# Fitting a minibinder to a HEPN domain-containing protein

The surface covered by this 64-residue minibinder was a patch of helices and an adjoining loop on a HEPN domain-containing protein from Pseudonocardiaceae. All structures and outcomes here were computed, and none was checked by experiment.

Target sequence: MRRRKDTRGDLARRLKALVDLVDQAILAQPDAESVIADCCRPGDASAAVARRGGRIISEYAYLHESAVELLGDEGPGTLPQRVIELLMYHAETVDEALKLAFPRFPCATWQGHQHAGLGVPARTLREARVALEMWIGELADD

Starting binder: SRSDEELKKIVDELLNGNGKPPRKLVKENPPEFMSRLKEAVKKEGDDENAIIDAILRIIVELAS

Computed backbone of the complex, before any changes:
Amino acid sequence: MRRRKDTRGDLARRLKALVDLVDQAILAQPDAESVIADCCRPGDASAAVARRGGRIISEYAYLHESAVELLGDEGPGTLPQRVIELLMYHAETVDEALKLAFPRFPCATWQGHQHAGLGVPARTLREARVALEMWIGELADD
Amino acid sequence: SRSDEELKKIVDELLNGNGKPPRKLVKENPPEFMSRLKEAVKKEGDDENAIIDAILRIIVELAS
Repeated sequence: MRRRKDTRGDLARRLKALVDLVDQAILAQPDAESVIADCCRPGDASAAVARRGGRIISEYAYLHESAVELLGDEGPGTLPQRVIELLMYHAETVDEALKLAFPRFPCATWQGHQHAGLGVPARTLREARVALEMWIGELADD
Repeated sequence: SRSDEELKKIVDELLNGNGKPPRKLVKENPPEFMSRLKEAVKKEGDDENAIIDAILRIIVELAS
């Protein structure tokens, strides 16, 4: 039975693919922040905000699923597992903002809600990218 | 709260992933790294994800 990490070359290729997914996630962060900010404005949020938010949620969900395929068998407390969790956090955070802006029950007046945006986890994802590159470099050096 | 040994174990698991290559920052184990990590744990909390996030931040800060 073949193990998933039976060569350093296989691990390095999967880590490089993970870095590519993380780069796409980081590139999408400004759009995610913009949607969250739009969800927090007073007044009814537009259908265009819901459509943009839905596309961003779908993108982060796809990146999360792809990361699980690449390195989902790494144990808890590992760098790939933390990256996987951070990708899902981005999808959940945008989804949470949309749910606040488009509640299931009619409201008399939407006054806006405070939302801190993606917060520290967005910075953590960027820092995790640096750590992934360091790991890849260590594998290449040996 | 967590001991130095518990913190080192979390660092090893995060950066090594049970892999073979040495980790330069942790292998050198600079006093500054551990001092920063202990301060971050005191300020930001001691759950495992908070500790992991602090480690990543400190690694980037020390590498730059």

The binder's third helix made most of the contacts. Its I52, L56, I59 and V60 lay across target G77, L79, R82, E127, A128, V130 and M134, while its D53 formed a salt bridge with target R82. The first helix set L14 against target T78 and L79, and the second set L25 against target M134.

## The third helix and the loop edge

Mutant 1, K24R with N49L, left the predicted hold about as it was, so the starting design remained the running best. Leucine kept binder position 49 against target R82 but could not reproduce asparagine's hydrogen bond to target E85. Binder L14 gained a backbone hydrogen bond with target G77, perhaps offsetting that loss. The new arginine, like the lysine, only grazed target E138.

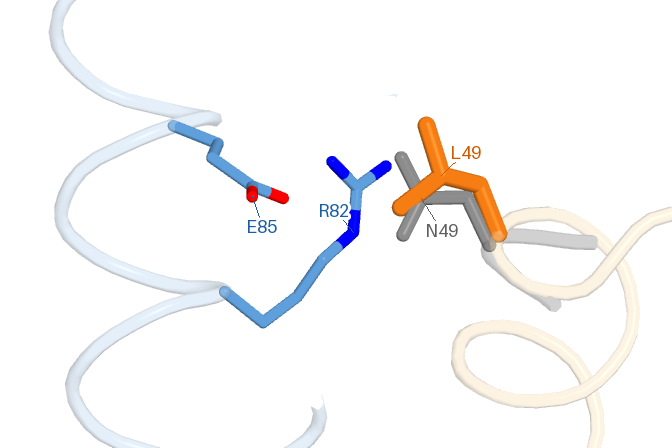
N49L beside target R82 and E85, with the old side chain gray, the new one orange and target residues blue. These views use one predicted model apiece and draw its polar contacts as dashes; only those that persist from model to model count as bonds in the text.

Mutant 2, with E13K, N18E and P21R, was predicted to perform better and became the running best. Binder K13 settled against target G77, which glutamate had only brushed. Binder E18 made no steady contact, and R21 lightly touched target W135 and E138. Positive charge may suit this acidic neighborhood, but no single mutation could be credited.

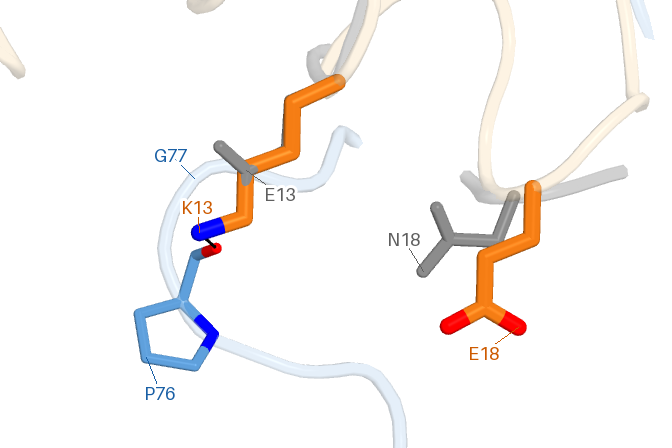
E13K and N18E with target P76 and G77.

For mutant 3, with L25I, N49F and L56F, predicted binding strength fell sharply. No reliable pose emerged, so the new contacts were unknown. Binder L56 had nestled against target L79 and A128, where a rigid aromatic ring may have been too bulky, though the other mutations could have contributed.

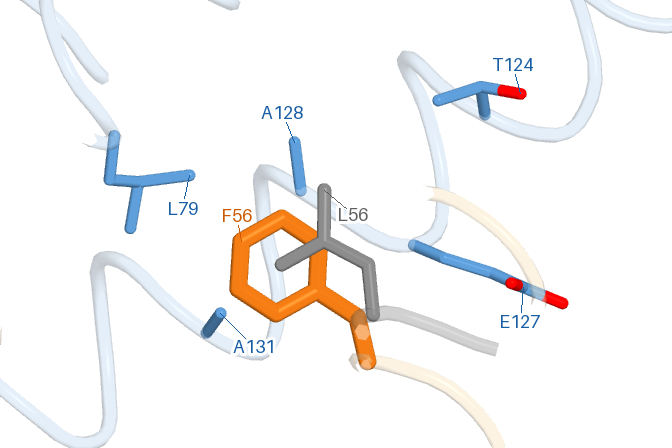
L56F among target L79, T124, E127, A128 and A131.

## The loop between the binder's first two helices

Mutant 4, with K20N, R21W and D53N, loosened the modelled hold and was dropped. Binder N20 and W21 engaged target T78 and L79, replacing faint contacts near target W135, but binder L14 lost its packing on L79. Neutral N53 also reduced the salt bridge with target R82 to a hydrogen bond. The new loop contacts apparently did not make up for the losses.

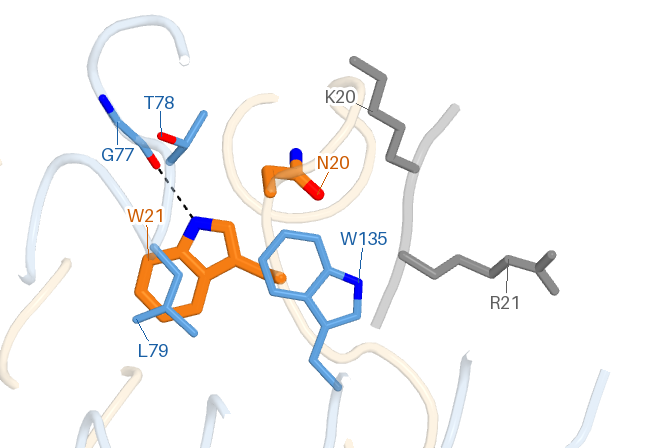
K20N and R21W near target G77, T78, L79 and W135, with the old binder laid onto the new pose.

Mutant 5, R21P with P22Q, was predicted to perform on par with the running best and was not kept. Binder P22 had rested on target M134 and W135, and neither new residue made steady contact, suggesting that this packing was dispensable.

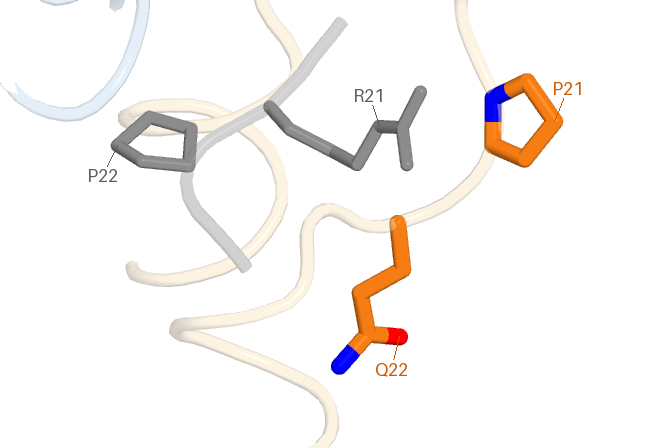
P22Q and R21P, with the old binder laid onto the new pose and no target residue close enough to draw.

For mutant 6, with K20L, L25K and R57I, computed binding strength dropped steeply, and the binder could not be placed with confidence. Isoleucine removed a positive charge near target R123, but L25K put a charge where leucine had met the greasy side chain of target M134. That mismatch was a plausible cause, although it was never tested alone.

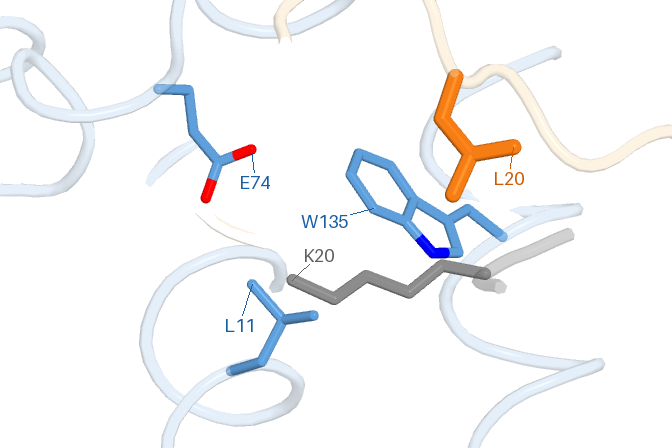
K20L near target L11, E74 and W135, with the variant laid onto the earlier pose.

## Around target G77 to E85

Mutant 7, L14M with R21L, left the expected hold about unchanged and was set aside. Binder M14 gave up leucine's packing on target T78 and L79, while binder L21 moved onto L79, possibly standing in for it. The backbone of binder R23 and K24 also gained hydrogen bonds to target E138.

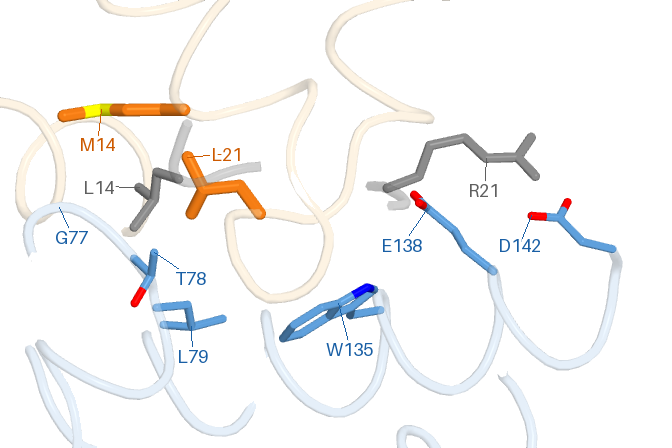
L14M and R21L with target G77, T78, L79, W135, E138 and D142.

Mutant 8, L14V with R57M, was predicted to perform far worse than the running best. The shorter, branched valine lost the packing on target T78 and L79, this time with no substitute. Binder M57 still lay against target E127 and shed the like charge near R123, making valine the likelier culprit.

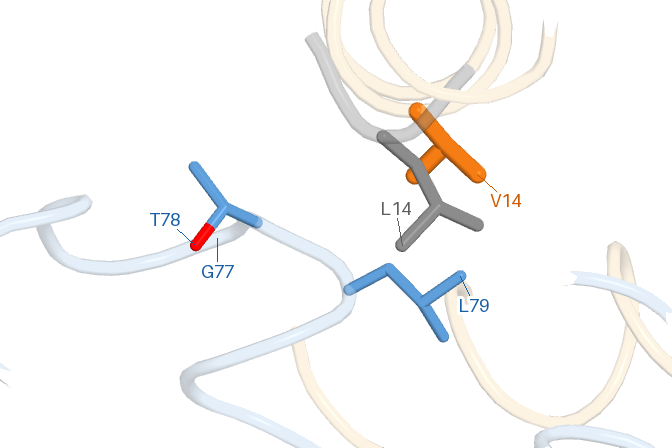
L14V beside target G77, T78 and L79.

For mutant 9, with L25I, P31E and N49Q, predicted binding strength held steady, and the running best stayed. Isoleucine still covered target M134, and glutamine's amide preserved the contacts with target R82 and E85. Binder position 31 had no steady contact either way.

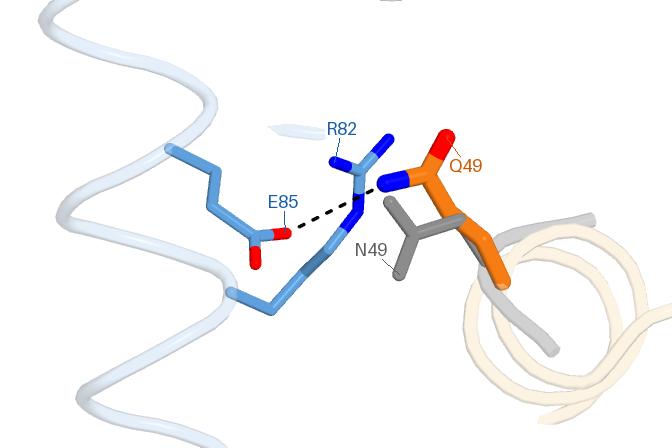
N49Q beside target R82 and E85.

Mutant 10, K13V with L14P, left the modelled hold much looser and was discarded. Packing on target G77, T78 and L79 dwindled to glancing contacts. Proline lacks both leucine's reach and a backbone NH, so it may also have distorted the binder's first helix.

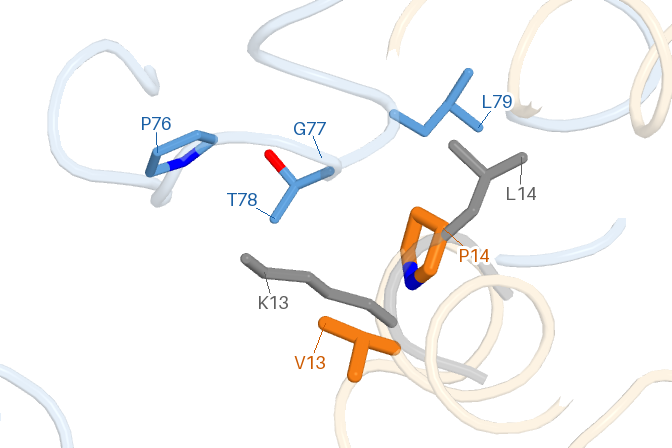
L14P and K13V against target P76, G77, T78 and L79.

## The acidic rim, target R82 and the periphery

Mutant 11, N16G with K24R, performed better in the predictions and became the running best. The contacts did not explain why: binder position 16 still had no steady partner, and position 24 still only skimmed target E138.

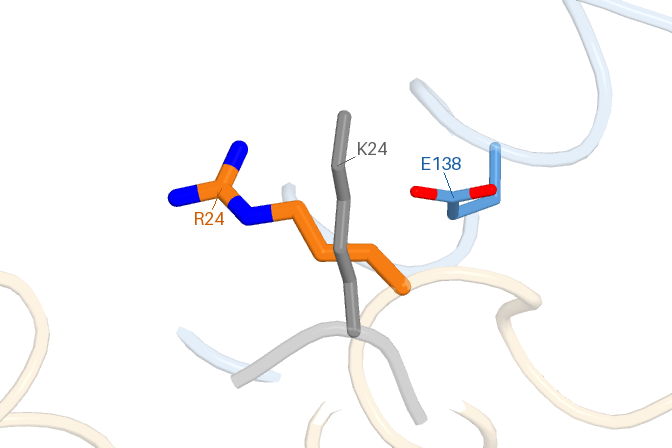
K24R near target E138.

For mutant 12, with K27E, D47S and N49L, predicted binding strength grew, and all three were carried forward. Binder position 49 moved from target R82 to P121 and T124, whose nonpolar surfaces could suit leucine. Binder E48 took over the R82 salt bridge from D53, while positions 27 and 47 made no steady contact. N49L had brought no gain as part of mutant 1, so any benefit probably depended on context.

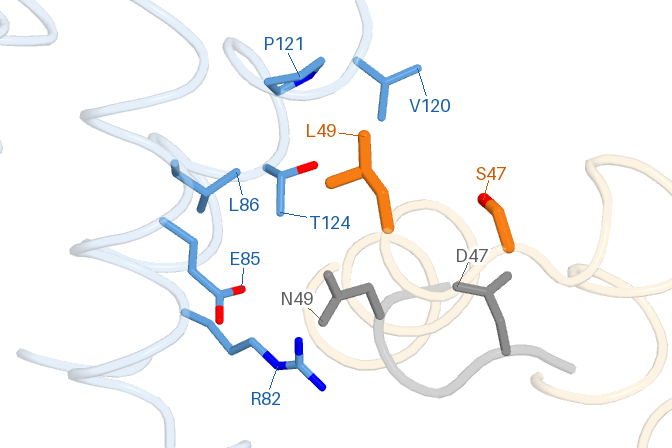
N49L and D47S with target R82, E85, L86, V120, P121 and T124.

Mutant 13, with L25I, K42E and I51V, left the computed hold much as it was and was not adopted. Isoleucine again matched leucine's packing on target M134, and the other two positions had no lasting target contact before or after.

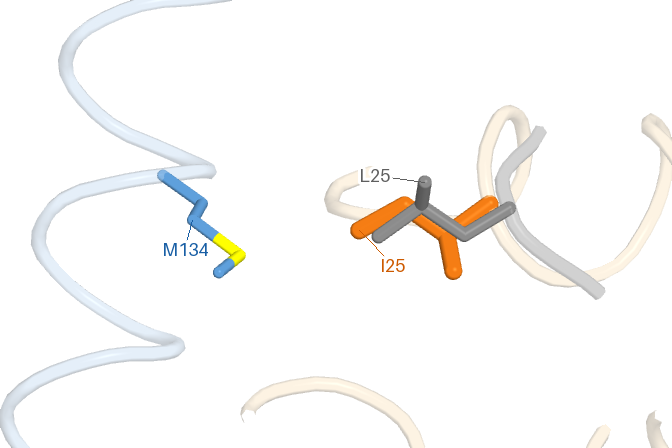
L25I against target M134.

Mutant 14, R23N with L25I, was predicted to perform on par with the running best, which stayed in place. Binder I25 kept its packing on target M134, and N23 came just within reach of it. The pose shifted, restoring binder D53's salt bridge with target R82 but taking binder R21 off target M134 and E138, perhaps an even trade.

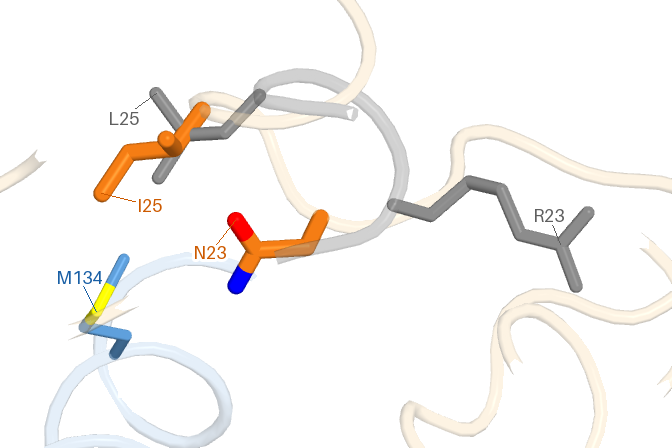
L25I and R23N near target M134.

For mutant 15, R23N with P30A, expected binding strength rose, giving a new running best. In a shifted pose, binder N23 hydrogen-bonded to target E138, whereas arginine had made no steady contact. Binder R24 added a backbone hydrogen bond to E138 and a salt bridge with target D141. Binder position 30 stayed out of contact, yet R23N had not helped alongside L25I, so the combination may have mattered.

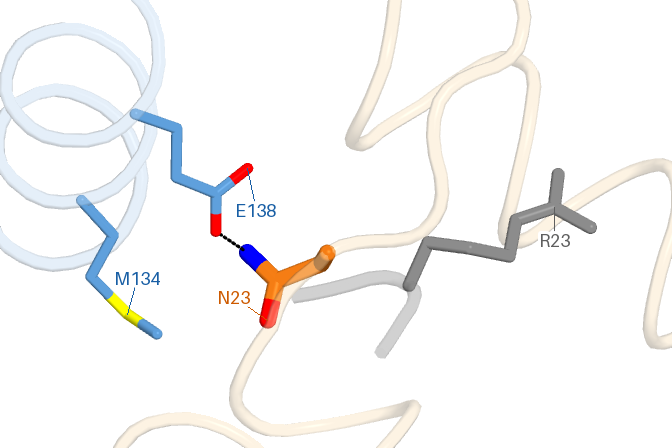
R23N with target M134 and E138.

Mutant 16, G19Q with I55T, tightened the predicted hold and was kept. Neither position had a steady target contact before or after, so the effect was presumably indirect. Binder K13 shifted its packing from target G77 to T78, and binder R24 settled against target E138.

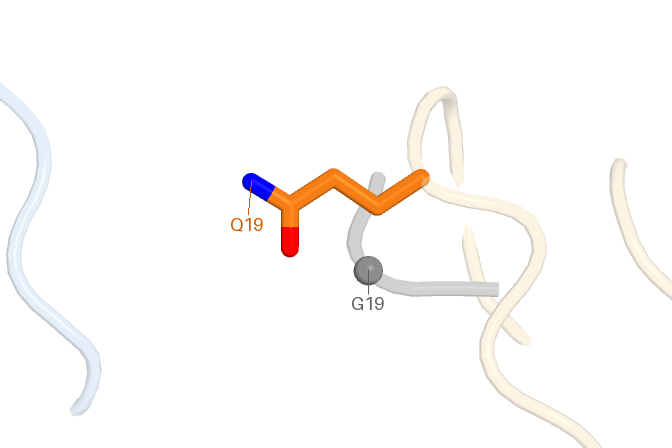
G19Q, with no target residue close enough to draw.

## What this surface wants from a binder

Mutant 16 was the best design overall, with a confidently modelled interface and far better predicted binding than the start. It carried E13K, N16G, N18E, G19Q, P21R, R23N, K24R, K27E, P30A, D47S, N49L and I55T.

Final binder: SRSDEELKKIVDKLLGGEQKRPNRLVEENAPEFMSRLKEAVKKEGDSELAIIDATLRIIVELAS

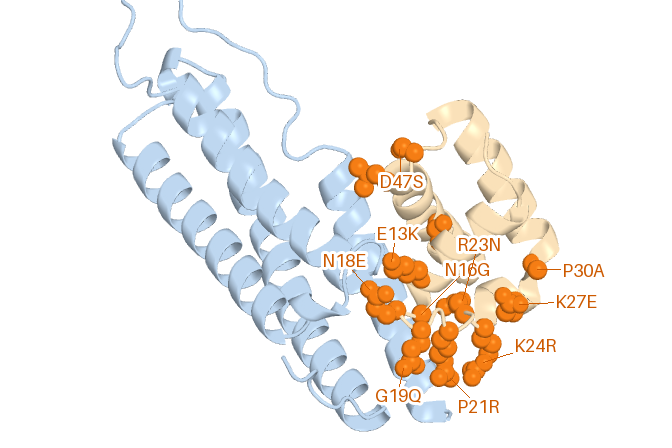
The final complex, with the target pale blue, the binder pale orange and side chains that differ from the start as orange spheres.

The predictions favored an aliphatic center: binder L14 and L56 on target L79, leucine or isoleucine at binder position 25 on target M134, and binder I52, I59 and V60 extending the patch. Target R82 was served by an acidic partner, binder D53 or E48, while binder position 49 accepted leucine or an amide.

At the edges, they favored basic and hydrogen-bonding side chains, with binder K13 along the target loop and R21, N23 and R24 facing target E138, D141 and D142. Binder position 21 proved replaceable earlier on, however.

The changes to avoid were valine or proline at binder position 14, a charge at 25, aromatic bulk at 49 and 56, and loop contacts gained while neutralizing D53. Each came with other mutations, so these remained inferences from groups of changes that weakened predicted binding.